The binder covers a patch of strands and adjoining loops on a DUF4442 domain-containing protein from a Gemmatimonadota bacterium. The strands present a mix of hydrophobic and charged side chains, and the loops contain several glutamates and prolines. The binder is an antibody Fv. Nothing here rests on measurement: every structure and outcome is predicted.

Target: MTLEPGHVKVQLRERRSIRNHLQSIHAIALANLGELTTGLALVGALPESIRGILVGLNVSYTKKARGTIESEAMCTIPEVYEPMDYRVDAKIRDSSGDIVAEVHAHWRLGPVPEKKNTK

Starting design: VH: QVQLVQSGAEVKKPGASVKVSCRASGYTLNDYSISWVRQAPGQGLEWMGWIHFQFGTADYSQKLQGRVTMTTDTSTNTVYMELRTLQSDDTAVYYCARWGRFVSSNKIYYGKLVWGQGTTVTVSS VL: DVVMTQSPLSLPVTLGQPASISCRSSQSSKNKYRIKFLNWFQQGPGQSPRRLIYKLSTRDSGVPDRFSGSGSGTDFTLKISRVEAEDVGVYYCMQFVEFSITFGGGTKVEIK

The predicted pose of the binder on its target:
């Protein structure tokens, strides 16, 4: 796993618990991997006083995902001072280097809430 | 260079709805966020909410939640703001504004914060 | 709910003299990043608002250097070092809060 500000790689090994009925990794597992990777690349690099929430996720599946796969996301780290939505893309590849999925994650960025009361 | 052109003035009765349009000329609004701000006569600025043009996702002010809806039409490069169940204290000038930055392909692009010319909505019986 | 309180509400000024406008946020100062969400807007008579200052102290494009912003914690100030006739209008502070925007009530600057 690579974990640098604005650049993250996350690996996922194929396991029975995430395998679909076609003997490949479930589409939902790929979507979760992409969301995680983009969130670590962008939100993980922001000051702790800034939060991101996922407001949209688009996934394109281009190849059956088998074996160990790796999700990679790169982005410029913004300074957050005005209303901002940030699209971060992740590419998920198999061990052959082929793209199995592309993820477009739409993150809404803003200040963490003030802690006064529970909701 | 970029201009936001709003629809014309409206006169409405209490209980009606109004739908104000805001169209960018010369450029696409893709990847930008658009805010709506209103100003009652003799009063200050009041933020109503914002919408991301491409995603169509919006956040509304708590005061107006449930009465306001913002939508987009990407084919005409236009944002709409609809305010329902109008009352006399909704009489105001309504502005759209495009925020100055957007993000595409994991990169930040810069533009200016741009305001529309305003749309006067008068609510009277 | 966040409240942005401006003072004074009306500020008569003499041409060529300095002016100062205050803004206070009801938000806690615990989050030190919050000062970066402070903006100042100006609205001339019959005109759309325009942004003067963002990120507390950064002048927007085309804004004269006689305008400066400062502050810390929950207290913020817009200064005009030498008031000119074109500076007449209403000035608003604004803070980006949680995913929302809150404006102050405004300060009317007029030439006396």
């Amino acid at each position: 796993m690579t974990l640098e500000p604005g650049h993250v790689k996350v690996q996922l090994r194929e396991r029975r618990s995430i395998r679909n009925h076609l003997q490949s990794i479930h589409a939902i597992a790929l979507a979760n991997l992409g969301e995680l990777t983009t969130g670590l690349a962008l939100v993980g690099a922001l000051p702790e006083s800034i939060r991101g929430i996922l407001v949209g996720l688009n996934v394109s599946y281009t190849k059956k995902a088998r074996g160990t796969i790796e999700s990679e996301a790169m982005c410029t780290i913004p300074e957050v001072y005005e209303p901002m939505d940030y699209r971060v893309d992740a590419k998920i590849r198999d061990s052959s280097g082929d793209i199995v999925a592309e993820v477009h994650a739409h993150w809404r960025l803003g200040p963490v809430p003030e802690k006064k009361n529970t909701k | 260079q970029v201009q936001l052109v709003q629809s014309g003035a409206e006169v409405k009765k209490p209980g009606a709805s109004v739908k104000v349009s805001c169209r960018a000329s010369g450029y696409t609004l893709n990847d930008y966020s658009i805010s709506w701000v209103r100003q009652a006569p003799g009063q200050g600025l009041e933020w109503m909410g914002w919408i991301h043009f491409q995603f169509g996702t919006a956040d509304y002010s708590q005061k107006l939640q449930g009465r306001v809806t913002m939508t987009t039409d990407t084919s005409t490069n236009t944002v709409y703001m609809e305010l329902r169940t109008l009352q006399s204290d909704d009489t105001a000038v309504y502005y759209c504004a495009r925020w100055g930055r957007f993000v595409s392909s994991n990169k930040i692009y810069y533009g200016k914060l741009v305001w529309g010319q305003g749309t006067t909505v008068t609510v009277s019986s | 709910d966040v409240v942005m309180t401006q003072s004074p509400l009306s500020l008569p000024v003499t041409l060529g003299q300095p002016a100062s406008i205050s803004c206070r946020s009801s938000q806690s100062s615990k989050n030190k990043y919050r000062i970066k969400f402070l903006n100042w807007f100006q609205q001339g008579p019959g005109q759309s608002p325009r942004r003067l200052i963002y990120k507390l102290s950064t002048r927007d494009s085309g804004v004269p250097d006689r305008f400066s912003g400062s502050g810390s914690g929950t207290d913020f100030t817009l200064k005009i070092s030498r008031v000119e006739a074109e500076d007449v209008g209403v000035y608003y502070c604004m803070q980006f809060v949680e995913f929302s925007i809150t404006f102050g009530g405004g300060t009317k600057v007029e030439i006396k």

Numbering runs sequentially along each chain, without an antibody scheme. Binder residues are marked heavy-chain or light-chain, and unmarked residues belong to the target. Each candidate is built on and compared with the working design, the best one so far.

## Candidate 1

The swap is light-chain F99H, in CDR-L3, where the phenylalanine packs against target Arg51, Ile53, Arg108, Leu109 and Gly110. With this swap, affinity is predicted to fall. Histidine loses Arg51 but keeps the other contacts. Its smaller, more polar ring probably covers this largely nonpolar arrangement of side chains and backbone less well. The starting design stays.

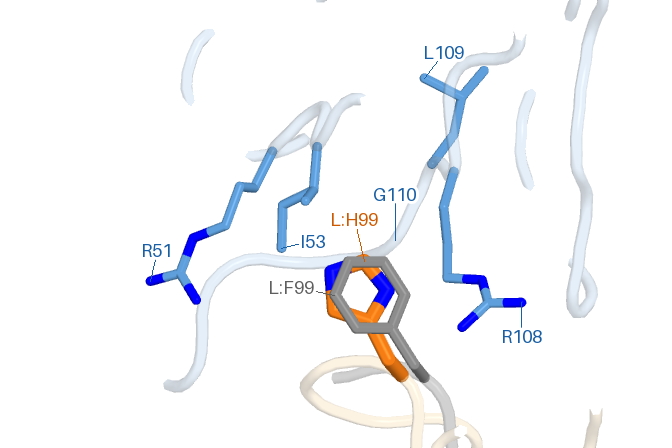
Light-chain F99H beside target Arg51, Ile53 and Arg108 to Gly110, with the old side chain gray, the new one orange and target residues blue. In every panel, a dashed line is a polar contact in that particular model; the text goes by what most predictions agree on, which may be fewer bonds.

## Candidate 2

Heavy-chain R101P replaces a CDR-H3 arginine that forms a salt bridge with target Glu82, hydrogen-bonds to Tyr81 and the Glu79 backbone, and packs on Tyr81 and Met84. The variant shows a computed gain in affinity and becomes the working design.

Proline keeps only the Met84 contact, while heavy-chain His52 gains packing and a hydrogen bond with His106, and heavy-chain Phe55 reaches Asn58. Proline may stiffen the loop or let CDR-H2 settle closer. The local contacts alone do not explain the gain.

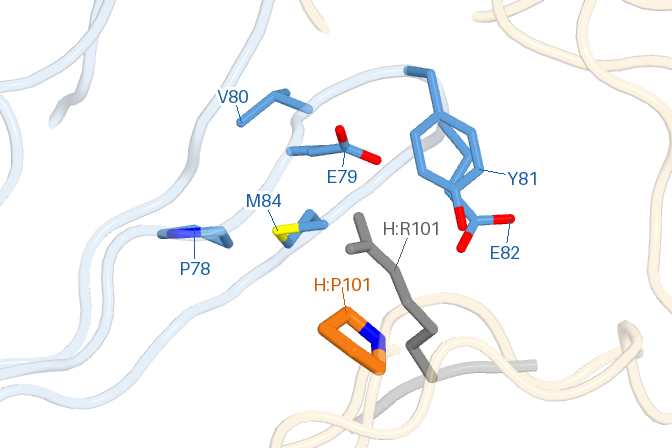
Heavy-chain R101P beside target Glu79, Tyr81, Glu82 and Met84.

## Candidate 3

Heavy-chain Y110F accompanies light-chain K55D/F96A. Heavy-chain Tyr110 hydrogen-bonds to the target's Glu79 backbone, light-chain Lys55 forms a salt bridge with Glu79, and both pack on Tyr81. Light-chain Phe96 lies against Tyr81, Glu82, Pro83, Gly110 and Pro111. The binder is expected to bind about as well as before, and the swaps are not kept.

Heavy-chain Phe110 has no stable contact, light-chain Asp55 hydrogen-bonds to Tyr81, and light-chain Ala96 retains only the two prolines. Light-chain Glu98 adds a backbone hydrogen bond with Pro111. The new bonds may offset the losses.

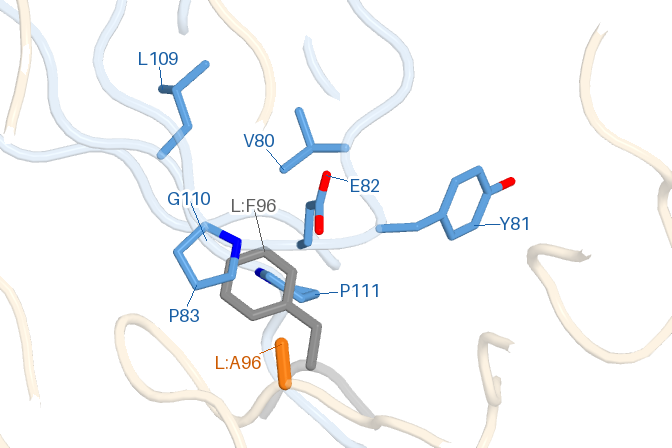
Light-chain F96A beside target Tyr81, Glu82, Pro83, Gly110 and Pro111.

## Candidate 4

Heavy-chain H52F alters a CDR-H2 histidine that packs on target Val55, Asp85 and His106 and hydrogen-bonds to the last. Predicted binding strength is far lower than for the working design, which stays.

Phenylalanine cannot make the hydrogen bond and here also misses Val55. Heavy-chain Phe55 loses Gly56 and Asn58, and heavy-chain Thr57 loses its bond to the Val55 backbone. The likely cost is a loosening of CDR-H2 along this strand.

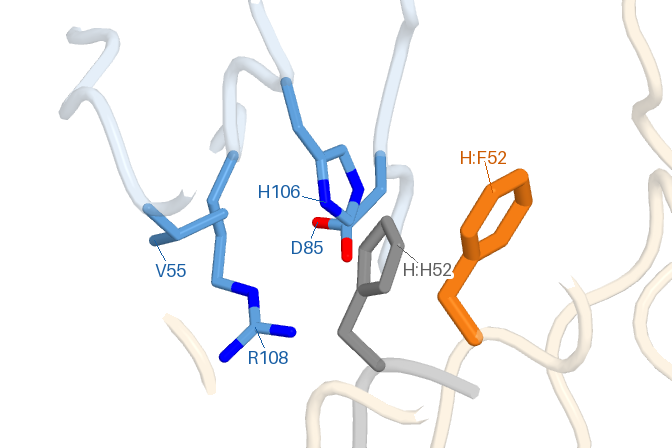
Heavy-chain H52F beside target Val55, Asp85, His106 and Arg108.

## Candidate 5

Heavy-chain H52F now comes with light-chain E98D/I101E in CDR-L3. Heavy-chain His52 touches target Val55, Asp85 and His106, light-chain Glu98 packs on Pro113, and light-chain Ile101 packs on Pro83. With these swaps, affinity is predicted to rise, and all three enter the working design.

Heavy-chain Phe52 now holds all three packing partners. Light-chain Asp98 keeps Pro113 and adds a salt bridge with target Arg51, while light-chain Glu101 makes no lasting contact. Heavy-chain Trp50 moves from the Pro83 to Asp85 stretch onto Ile53 and Val55, and heavy-chain Ser33 gains a backbone hydrogen bond to Asp85. Since H52F alone fares badly, the light-chain pair appears to allow a better seating, though the two are not tested separately.

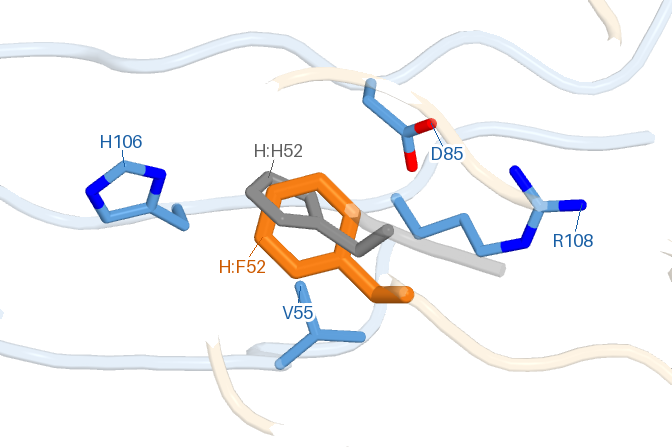
Heavy-chain H52F with target Val55, Asp85, His106 and Arg108.

## Candidate 6

Heavy-chain F52M/S104G is combined with light-chain F37Y. Heavy-chain Phe52 spans target Val55, Asp85 and His106, and heavy-chain Ser104 only grazes Arg87. Light-chain Phe37, in CDR-L1, packs on Ile50, Val80, Tyr81, Glu82 and Pro111. The variant shows a modelled loss in affinity and is set aside.

The binder shifts on the target. Heavy-chain Met52 keeps only Asp85, and heavy-chain Gly104 remains marginal. Light-chain Tyr37 hydrogen-bonds to Glu79 but packs only on Tyr81, and light-chain Tyr33 loses Ile50 and Val80. Weaker packing at either aromatic site could be responsible.

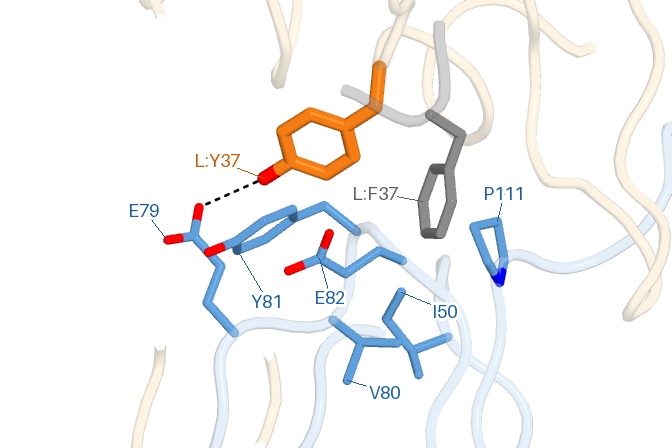
Light-chain F37Y beside target Ile50, Glu79 to Glu82 and Pro111.

## Candidate 7

The swaps are heavy-chain T57R/G100D/N106V. Heavy-chain Thr57 packs on target Val55 and hydrogen-bonds to its backbone. Heavy-chain Gly100 lightly touches Glu82, and heavy-chain Asn106 brushes Met74 to Thr76 and Tyr86. The binder is predicted to bind far worse, so the working design stays.

No reliable placement emerges, leaving no new contacts to read. Arginine may be too long for a site against the strand, and aspartate may repel Glu82, but neither effect is isolated.

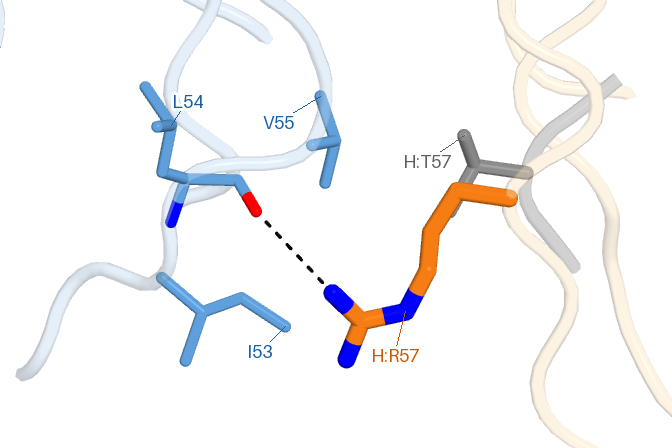
Heavy-chain T57R beside target Ile53, Leu54 and Val55.

## Candidate 8

Heavy-chain F55L/G100L is paired with light-chain F37Y. Heavy-chain Phe55 covers target Gly56, Asn58 and His106, heavy-chain Gly100 grazes Glu82, and light-chain Phe37 lies among Ile50, Val80 to Glu82 and Pro111. Computed binding strength falls far below that of the working design, and the candidate is dropped.

The binder moves, and heavy-chain Ser33 loses its hydrogen bonds to Asp85 and Arg108. Heavy-chain Leu55 touches Val55 and His106, while heavy-chain Leu100 adds no real contact. Light-chain Tyr37 again packs only on Tyr81, suggesting that its hydroxyl suits this nonpolar site poorly, although other swaps accompany it both times.

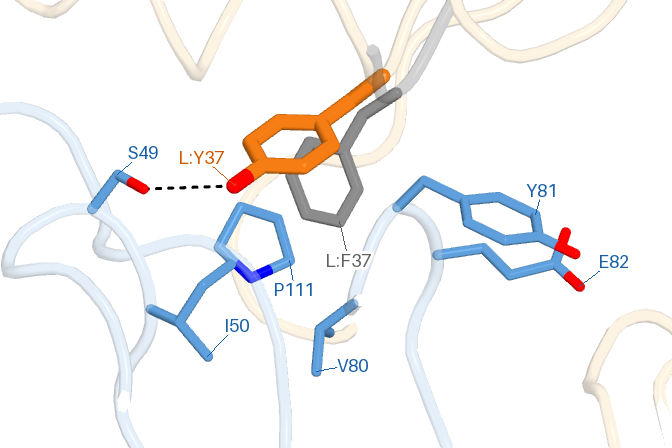
Light-chain F37Y with target Ile50, Val80, Tyr81, Glu82 and Pro111.

## Candidate 9

Light-chain Y54I replaces a framework tyrosine that packs on target Tyr81. With this swap, affinity is expected to hold steady, and the working design is unchanged.

Isoleucine makes no consistent contact. Heavy-chain Val103 loses its backbone bonds to Asp85 and Arg87, while heavy-chain Gln54 and Tyr110 gain hydrogen bonds to Asn58 and the Glu79 backbone, respectively. The ring contact seems dispensable, perhaps because other contacts compensate.

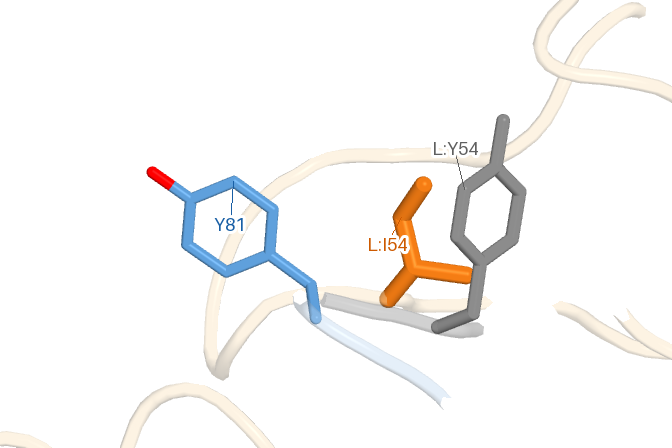
Light-chain Y54I beside target Tyr81.

## Candidate 10

Heavy-chain T57N/N106L is joined by light-chain Y33F. Heavy-chain Thr57 packs on and hydrogen-bonds to target Val55, and heavy-chain Asn106 sits at the edge near Met74 to Thr76 and Tyr86. Light-chain Tyr33 packs on Ser49, Ile50 and Val80 and hydrogen-bonds to the Val80 backbone. The variant shows a large predicted loss in affinity and is not kept.

The complex cannot be modelled with confidence. Two residues that bond to target backbone change at once, which may remove anchors on both chains.

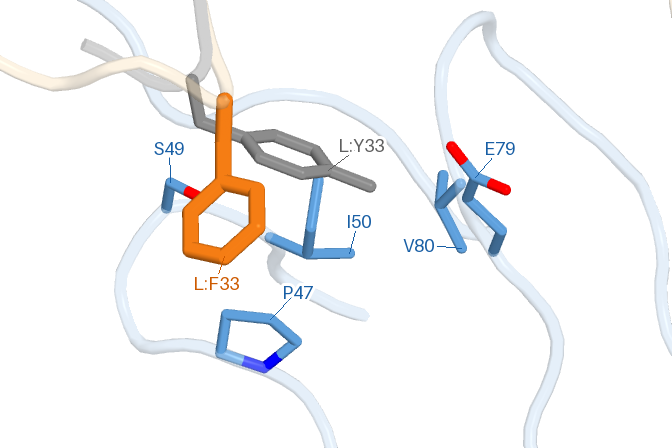
Light-chain Y33F beside target Ser49, Ile50, Glu79 and Val80.

## Candidate 11

Heavy-chain S33G accompanies light-chain Y33F/F96W. Heavy-chain Ser33, in CDR-H1, hydrogen-bonds to target Asp85 and Arg108, with a further bond from its backbone to Asp85. Light-chain Tyr33 holds Ser49, Ile50 and Val80, and light-chain Phe96 packs on Glu82 and Pro83. The binder is computed to bind far worse, and the working design stays.

Heavy-chain Gly33 retains only the backbone bond, and light-chain Trp96 adds Pro111. Light-chain Phe33 moves to Pro113 and Lys115, while light-chain Phe37 loses Ile50, Val80 and Glu82. The two missing hydroxyls plausibly matter, but the larger tryptophan could also displace CDR-L1.

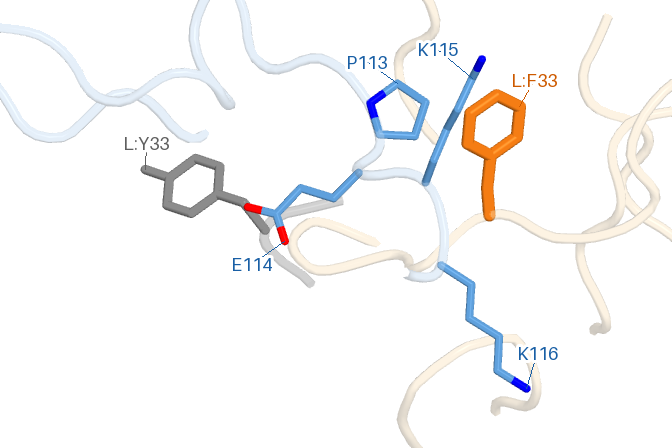
Light-chain Y33F near target Pro113 to Lys116, with the old binder laid onto the new pose.

## Candidate 12

The swaps are heavy-chain S33K/W50Q/V103M. Heavy-chain Ser33 bonds to target Asp85 and Arg108, and heavy-chain Trp50 packs on Ile53, Val55 and Arg108. Heavy-chain Val103 pairs backbone to backbone with Asp85 and Arg87 and packs on Tyr86. Predicted binding strength is far below that of the working design, which is retained.

No dependable pose results. Lysine may crowd the serine site, and glutamine offers much less nonpolar surface than tryptophan, but the contributions cannot be separated.

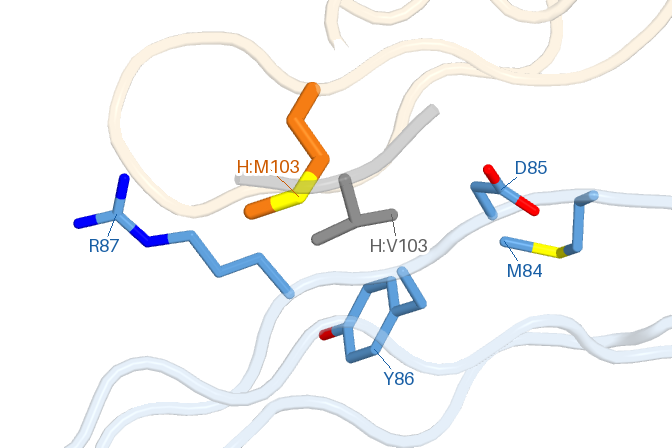
Heavy-chain V103M beside target Met84, Asp85, Tyr86 and Arg87.

## Candidate 13

Heavy-chain P101R/S105G comes with light-chain R34Y. Heavy-chain Pro101 packs on target Glu82 and Met84, heavy-chain Ser105 has no stable contact, and light-chain Arg34 packs on Glu114. With these swaps, modelled affinity stays about level, and none is carried forward.

Heavy-chain Arg101 recovers its hydrogen bonds to Tyr81 and the Glu79 backbone, without the salt bridge, and heavy-chain Gly105 makes no steady contact. Light-chain Tyr34 keeps Glu114 and bonds to the Val112 backbone. Proline's earlier advantage may depend on context or be balanced here by the other swaps.

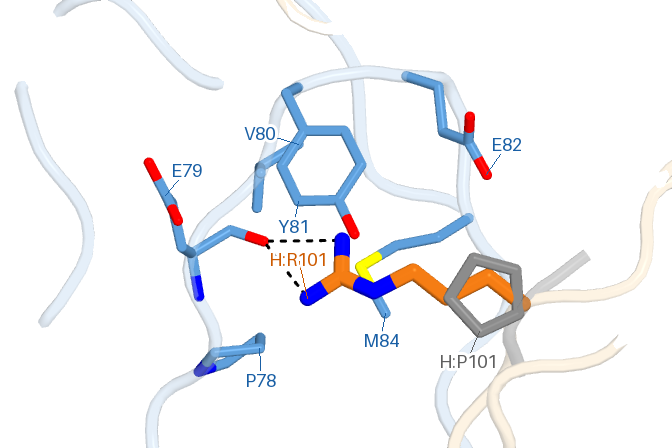
Heavy-chain P101R beside target Glu79, Tyr81, Glu82 and Met84.

## Candidate 14

Light-chain F99S replaces the ring that now packs on target Ile53, Pro83, Arg108, Leu109 and Gly110. The variant shows a predicted loss in affinity and is set aside.

Serine only skims target Arg51, and heavy-chain Trp50 loses Ile53. Together with the histidine result, this suggests that the site needs a large nonpolar side chain.

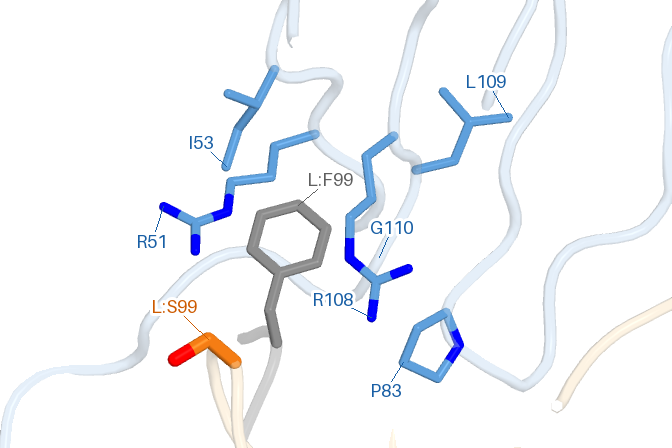
Light-chain F99S beside target Arg51, Ile53, Pro83 and Arg108 to Gly110.

## Candidate 15

Heavy-chain S33D changes the serine that hydrogen-bonds to target Asp85 and Arg108. The binder is expected to bind far worse, and the working design stays.

The model finds no trustworthy placement. Aspartate would put a negative charge next to Asp85, a cost that Arg108 apparently cannot offset. The glycine and lysine candidates also fare badly, consistent with a need for a small, neutral hydrogen-bonding group.

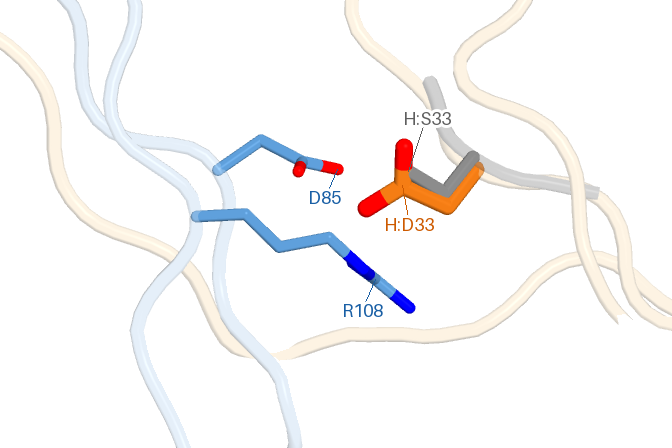
Heavy-chain S33D near target Asp85 and Arg108, with the variant laid onto the earlier design's pose.

## Candidate 16

Heavy-chain F52L/F55L is combined with light-chain S28D. The two heavy-chain rings together cover target Val55, Gly56, Asn58, Asp85 and His106, and light-chain Ser28 bonds through its backbone to Glu114. Computed binding strength is lower than for the working design, so the swaps are not kept.

Heavy-chain Leu52 touches only Val55, and heavy-chain Leu55 touches Val55 and His106. Light-chain Asp28 keeps its bond and also packs on Glu114, while heavy-chain Ser33 loses its hydrogen bonds. Leucines probably cover the strands less fully than flat rings, though an aspartate beside Glu114 may also contribute.

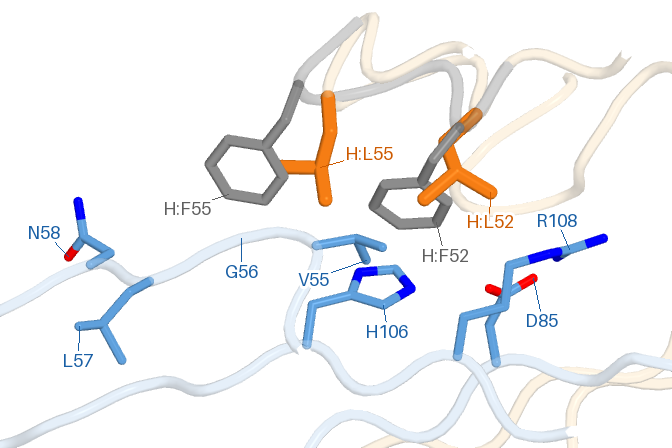
Heavy-chain F52L/F55L beside target Val55, Gly56, Asn58, Asp85 and His106.

## The final design

Candidate 5 is the best overall, carrying heavy-chain H52F/R101P and light-chain E98D/I101E. It is predicted to bind far better than the starting design, with a confidently modelled interface.

Final design: VH: QVQLVQSGAEVKKPGASVKVSCRASGYTLNDYSISWVRQAPGQGLEWMGWIFFQFGTADYSQKLQGRVTMTTDTSTNTVYMELRTLQSDDTAVYYCARWGPFVSSNKIYYGKLVWGQGTTVTVSS VL: DVVMTQSPLSLPVTLGQPASISCRSSQSSKNKYRIKFLNWFQQGPGQSPRRLIYKLSTRDSGVPDRFSGSGSGTDFTLKISRVEAEDVGVYYCMQFVDFSETFGGGTKVEIK

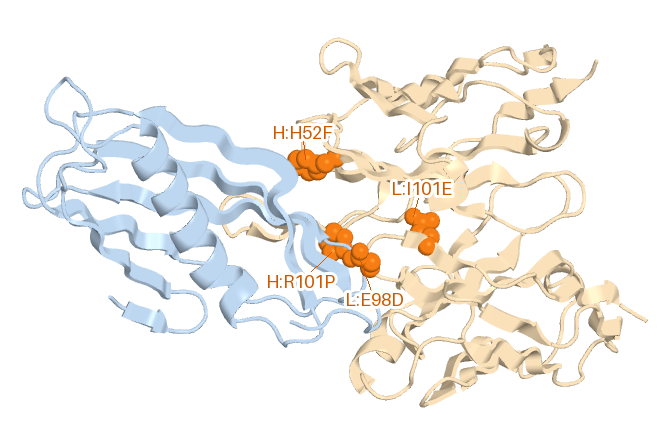
The whole final complex, with the target pale blue, the binder pale orange and the side chains that differ from the start as orange spheres.

## What the target favors

The predictions favor aromatic cover on the strands and small hydrogen-bonding residues beside it. The clearest cases, each tested by single swaps, are light-chain Phe99 over target Ile53 and Arg108 to Gly110, and heavy-chain Ser33 at Asp85 and Arg108. Heavy-chain Phe52 suits Val55, Asp85 and His106, but its benefit appears only alongside light-chain E98D/I101E, where the aspartate pairs with target Arg51.

Evidence from combined swaps supports keeping heavy-chain Trp50, Phe55 and Thr57 along Ile53 to Asn58, and light-chain Tyr33 and Phe37 against Ile50 and Val80. Proline is favored at heavy-chain position 101, though arginine is tolerated in one combination. Light-chain positions 54, 55 and 96 appear more permissive.

The predictions argue against a negative charge next to Asp85, smaller or more polar replacements for the central rings, and loss of the hydroxyls that anchor the binder to Asp85 and the Val55 and Val80 backbones.